# Design review: a minibinder against a metallo-beta-lactamase domain protein

The target was a metallo-beta-lactamase domain-containing protein from the Terrabacteria group.

Target sequence: MANELSGNVKPIAPGDRIEAAGIKIEAVPAYNTVESRLEAHPQRNRWVGYVLELGGRTYYHAGDTDHLPELERLRSEVAFVPIGGTFTMDADEAAGLVKKISPKVAVPMHYGFVVGSKTDAQRFKKAARPVEVAILTPTNAFKQ

Starting binder: GRSVRLDGEETLEFEQDARGRIVVKSSKERFVIVPPADSSAVEELKSPPSVGARRSEDPNEIEIFLLPPEEVRQ

Structure prediction before any mutation:
Amino acid sequence: MANELSGNVKPIAPGDRIEAAGIKIEAVPAYNTVESRLEAHPQRNRWVGYVLELGGRTYYHAGDTDHLPELERLRSEVAFVPIGGTFTMDADEAAGLVKKISPKVAVPMHYGFVVGSKTDAQRFKKAARPVEVAILTPTNAFKQ
Amino acid sequence: GRSVRLDGEETLEFEQDARGRIVVKSSKERFVIVPPADSSAVEELKSPPSVGARRSEDPNEIEIFLLPPEEVRQ
């Protein structure tokens, strides 16, 4: 139960615009369209990605989604996009979305610790050029 | 962390902790984006997704919770 958070928690659906703790939040669709992964994130679940206004800057957090045509209108200064490939977009698909949004910086998410995880992030960075990519590796401090 | 210079003169620092939280640091504030603990585990929920935001015990830090549908704390 999320009792510690319930006072500031609001339900949100695609297209909603709300404000919480001075943060403006817009929900956008997040769902899969690629046949092999439709069941992972079906459109009927009405899951969302988020456009957040933080400190005068815009951040898009894609959630778990494929490259949807309606996302191509988004403009944000920062975009967090999944690149994991099994249940979400892979690196090439995510790069395609990021190039349509044209953020100042893209941050890949959900790349695994399996063989090729660093390779997936580097593949995304190469495919997303000229968009700047910030690759984060919090759990590999000792191993790189 | 990674530092990125945006237009103007602002530099943003990005960190991701071991629990998957994304920390964005600017000159004035820290924003902590808390993703769903396990999005695959919430596929059986029957309510809409939710979002929350609050200032933490650190007044310069805002936590933003991207909550999956219903019962995120089962």
């Amino acid at each position: 139960m999320a009792n510690e958070l319930s006072g500031n928690v609001k339900p949100i659906a695609p297209g909603d615009r709300i404000e919480a703790a001075g943060i403006k939040i817009e929900a956008v669709p997040a769902y899969n369209t690629v046949e092999s992964r439709l069941e992972a994130h079906p459109q009927r679940n009405r899951w969302v990605g988020y456009v957040l206004e933080l400190g005068g800057r815009t951040y898009y957090h894609a959630g778990d989604t494929d490259h949807l045509p309606e996302l191509e209108r988004l403009r944000s200064e920062v975009a967090f996009v999944p690149i994991g490939g099994t249940f979400t977009m892979d690196a090439d698909e995510a790069a395609g979305l990021v190039k349509k949004i044209s953020p100042k910086v893209a941050v890949p998410m959900h790349y695994g610790f399996v063989v090729g995880s660093k390779t997936d992030a580097q593949r995304f960075k190469k495919a997303a050029r000229p968009v700047e990519v910030a690759i984060l590796t919090p759990t590999n401090a000792f191993k790189q | 962390g990674r530092s990125v210079r945006l237009d103007g003169e602002e530099t943003l620092e990005f960190e991701q902790d071991a629990r998957g939280r994304i920390v964005v640091k600017s000159s004035k504030e820290r924003f902590v984006i808390v993703p769903p603990a396990d999005s695959s585990a919430v596929e059986e929920l029957k309510s809409p997704p939710s979002v929350g935001a609050r200032r933490s015990e650190d007044p310069n830090e805002i936590e933003i919770f991207l909550l999956p549908p219903e019962e995120v704390r089962q």

None of these binders was made or assayed; all structures and outcomes were computed.

## The hydrophobic face and its borders

Variant 1 combined Q16→I and P69→I. The binder's Q16 had rested against target L136 and P138, and its loop residue P69 against target W47. Predicted binding stayed about where it was, and the starting design remained the incumbent. I16 kept only the L136 contact, and I69 found no lasting partner, suggesting that the lost contacts mattered little.

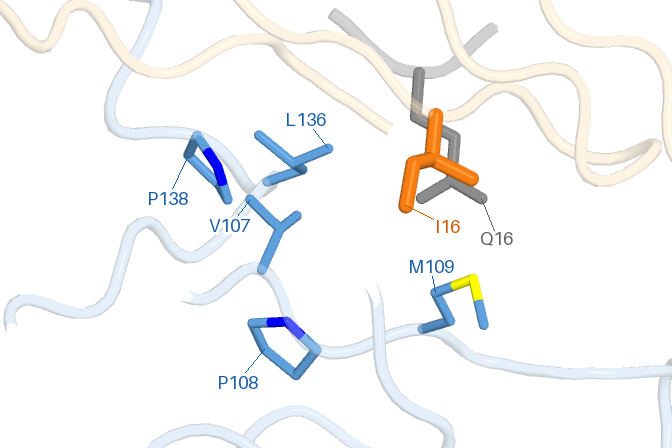
Q16→I, with the old side chain in gray, the new in orange, and target residues including M109, L136 and P138 in blue. Only one of the repeated predictions is pictured each time, with dashes for its possible hydrogen bonds; the description keeps to bonds found in a majority of the models.

Variant 2 made three strand edits: S50→D, A53→L and L66→A. S50 had grazed target V9 through I12, A53 had sat against target A20, and L66 against target Y50 and H61. Together, the edits were predicted to impair binding severely and were dropped. No reliable pose emerged. Crowding at position 53 or lost hydrophobic surface at 66 was plausible, but neither was isolated.

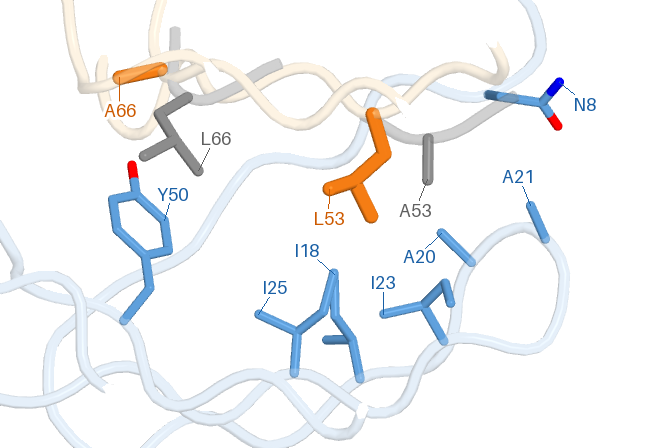
A53→L and L66→A laid onto the incumbent's pose, near target A20, I23 and Y50.

Variant 3 introduced L6→F and F31→Y. On the first strand, L6 had touched target R57 and K104; on the fourth, F31 had touched target L54. The pair made a tighter predicted binder, which became the incumbent. F6 additionally reached target E77, V78 and V105, while Y31 kept L54 and hydrogen-bonded to the backbone of target G55. Either the broader ring or the added hydroxyl could have supplied the gain.

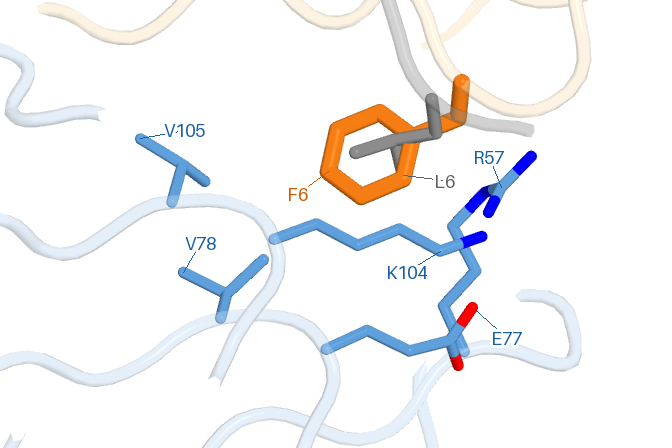
L6→F among target R57, E77, V78, K104 and V105.

Variant 4 carried only A53→G, removing the methyl group that met target A20. When this was modeled, the complex was greatly destabilized, and alanine stayed. The binder could not be placed with confidence. Glycine probably gave up a close fit and made the strand more flexible.

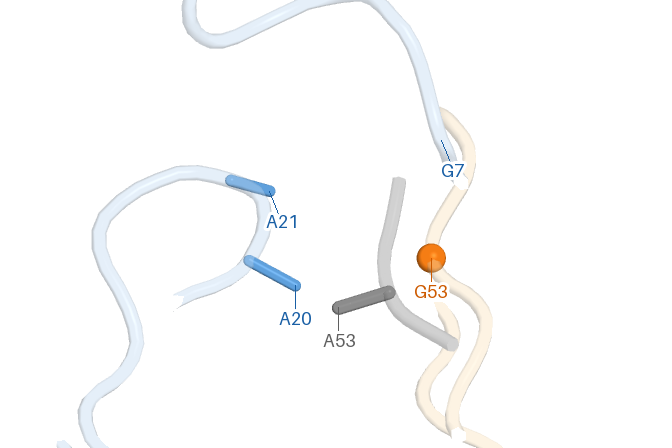
A53→G laid onto the incumbent's pose, beside target G7, A20 and A21.

Variant 5 joined L12→Q, A18→L and A53→K. L12 had brushed target R57 and Y59, loop residue A18 had skimmed target P138, T139 and A141, and A53 had met target A20. The computed outcome was a much less stable complex, and the edits were discarded. There was no dependable pose to inspect. A long, charged lysine may have suited the nonpolar site poorly, though the other edits could have contributed.

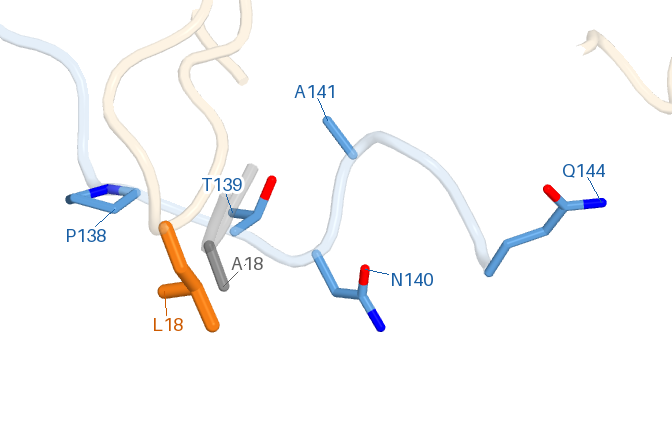
A18→L near target P138, T139 and A141.

Variant 6 made I33→N, where the fourth strand had pressed against target L52 and F80. With asparagine installed, the binder was expected to be far inferior, so I33 was retained. No convincing pose was found. The likely cost was burying an amide against side chains that offered it no hydrogen bonds.

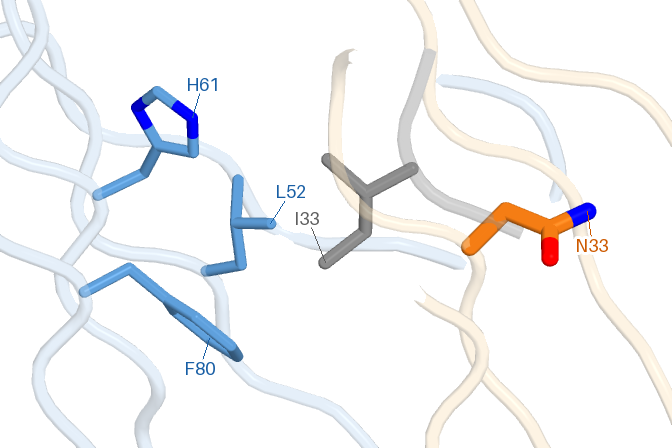
I33→N beside target L52, H61 and F80.

## Around target D64, W47 and Y59

Variant 7 made P35→R at a loop position without a steady target partner. Here predicted binding got better, and the variant became the incumbent. R35 lay against target G63 and formed a salt bridge with target D64. Reaching previously unused surface with a complementary charge probably helped, although removing proline could also have relaxed the loop.

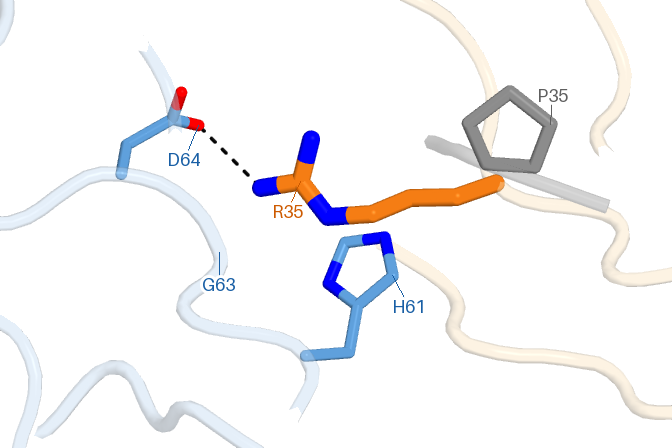
P35→R with target H61, G63 and D64.

Variant 8 made L67→M on the last strand, where leucine had touched target V9. The edit made essentially no difference to modeled binding and was not kept. Methionine only grazed target V9 and Y50, suggesting that close contact with V9 from this position was dispensable.

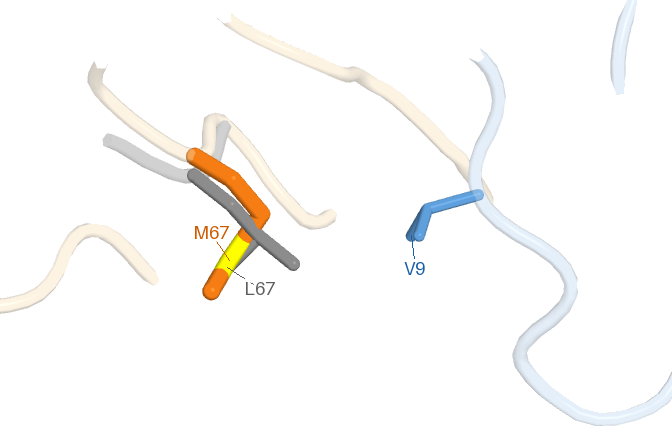
L67→M beside target V9.

Variant 9 made S40→P at a loop residue that had leaned on target F87. The predicted binder was neither tighter nor looser than the incumbent, which stood. P40 lost that contact, and binder D38 came near the like-charged target D64. Apparently these changes were minor or were offset by a stiffer loop.

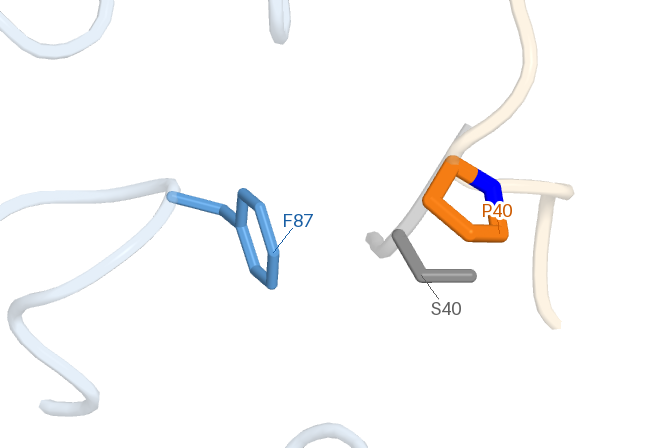
S40→P beside target F87.

Variant 10 paired R35→H with L67→W, replacing the arginine at target G63 and D64 and the leucine at target V9. When both were modeled, the complex was about as stable, and neither was adopted. H35 gave up the salt bridge and touched target H61. W67 met target W47 and made a backbone hydrogen bond with target Y50. These gains may have balanced the losses, which included the contacts of binder P48 and P69.

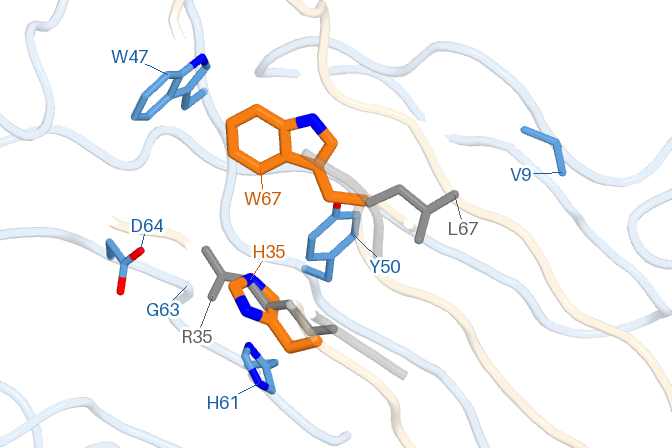
R35→H and L67→W with target V9, W47, Y50, H61 and D64.

Variant 11 combined V24→I, V42→I and L45→P. Strand residue V24 had touched target Y59; in the loop, V42 had no regular partner and L45 had met target W47. The predicted outcome was a more stable complex, and all three edits entered the incumbent. I24 reached target F80 as well as Y59, although binder I33 lost F80. P45 touched target N45 and W47, while I42 remained unengaged. Fuller packing against the aromatics or a more rigid loop could have explained the gain.

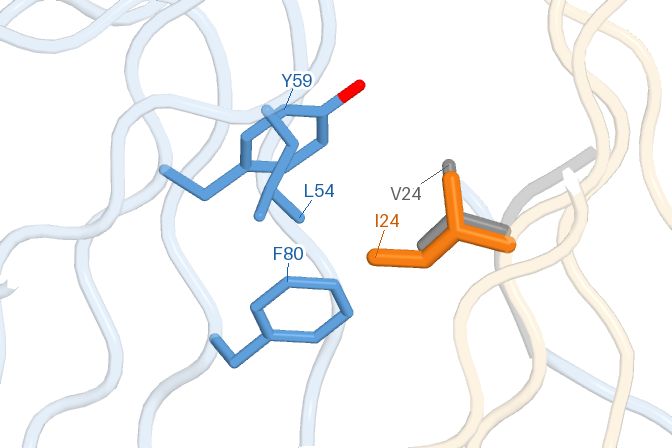
V24→I with target L54, Y59 and F80.

## The rim at target R57 and T139

Variant 12 made E10→R, reversing a charge that had been paired with target R57. With this edit installed, the binder was predicted to be inferior, and glutamate stayed. The salt bridge vanished and R10 scarcely reached R57. Trading attraction for repulsion probably outweighed the packing gained elsewhere.

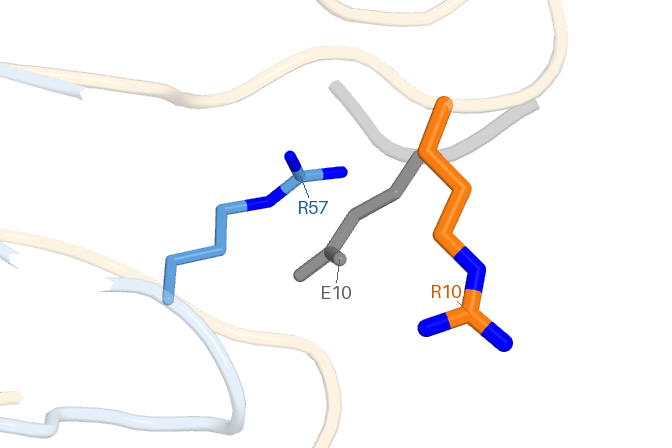
E10→R beside target R57.

Variant 13 shortened two side chains with Q16→N and L66→V. Q16 had touched target L136 and made backbone hydrogen bonds with target T139; L66 had spanned target Y50 and H61. Computed binding got worse, and the incumbent held. N16 kept only L136, and V66 only Y50. Reduced reach at either site could have been responsible.

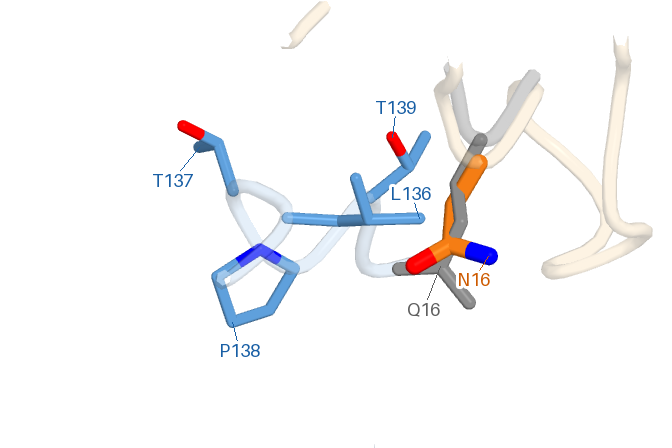
Q16→N along target L136, T137, P138 and T139.

## The edge from target N8 to I12

Variant 14 combined R5→E, S39→P and S50→R. R5 had lightly touched target K104, S39 had no stable contact, and S50 had rested on target V9. The set had no appreciable effect on predicted binding and was left out. R50 stretched across target V9, K10 and P11, while E5 and P39 made no lasting contacts. The nearby positive charge of K10 may have offset the extra packing.

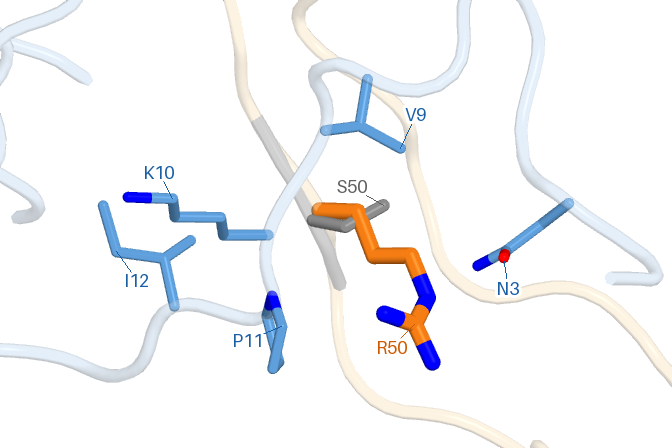
S50→R near target V9, K10, P11 and I12.

Variant 15 made A53→Y, where alanine had nestled against target A20 and I23. This gave a looser predicted binder than the incumbent and was rejected. Y53 added contact with target A21 and backbone hydrogen bonds with target N8. However, binder Y31, P49 and V51 lost target I23, I12 and I18, respectively. The ring probably gained its contacts by displacing its neighbors.

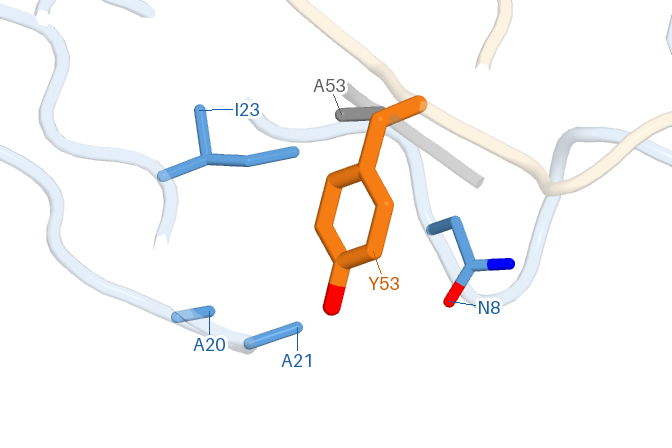
A53→Y among target N8, A20, A21 and I23.

Variant 16 made P49→V just before the fifth strand. Proline had fitted against target I12, W47 and V48, with a backbone hydrogen bond to I12. When valine was modeled, the complex was destabilized, so proline stayed. V49 preserved the hydrogen bond and the W47 contact but lost the other packing. The proline ring likely provided both a matching shape and a restrained backbone.

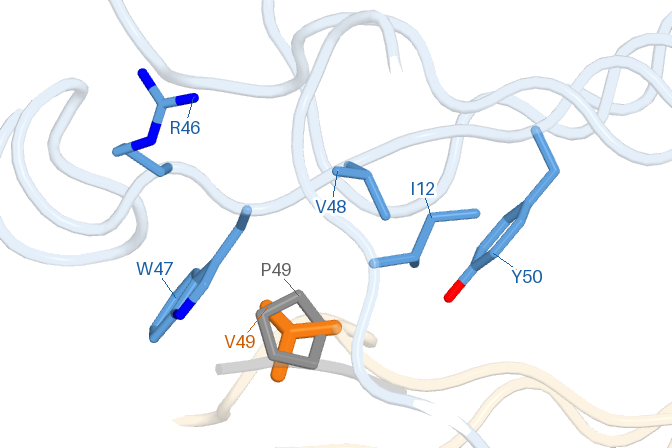
P49→V near target I12, W47 and V48.

## The whole interface

The best design was variant 11, carrying L6→F, V24→I, F31→Y, P35→R, V42→I and L45→P. It was predicted to bind far better than the start, with a confidently modeled interface.

Final binder: GRSVRFDGEETLEFEQDARGRIVIKSSKERYVIVRPADSSAIEEPKSPPSVGARRSEDPNEIEIFLLPPEEVRQ

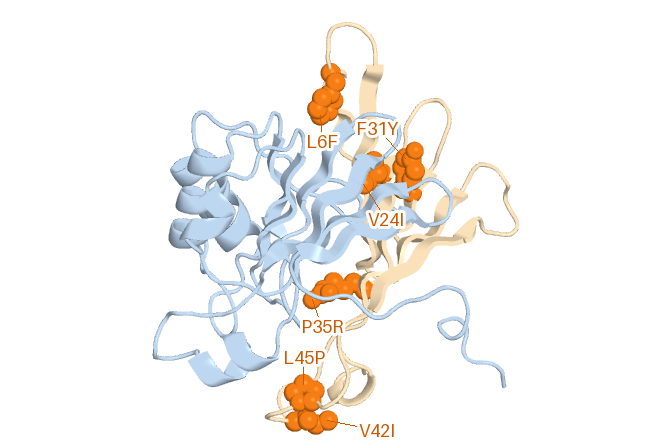
The final complex, with the target in pale blue, the binder in pale orange and the changed side chains as orange spheres.

The predictions favored a hydrophobic binder sheet, with I33 preserved and I24 facing target Y59 and F80, bordered by aromatic F6 and Y31. F6, Y31, I24 and loop residue P45 arrived in groups, so their individual value remained uncertain. Binder F14 and V51 were also well packed but never edited. Near target I12 and A20, fit seemed to matter more than size: the models preferred proline at binder position 49 and alanine at 53. At the rim they favored complementary charges, with E10 opposite target R57 and R35 opposite target D64, although H35 served about equally when accompanied by W67.

The predictions argued against a polar residue at binder position 33, glycine or bulk at 53, a positive charge at 10, valine at 49, and shortening 16 and 66 together. Extra contacts offered no predicted advantage when they merely displaced existing ones.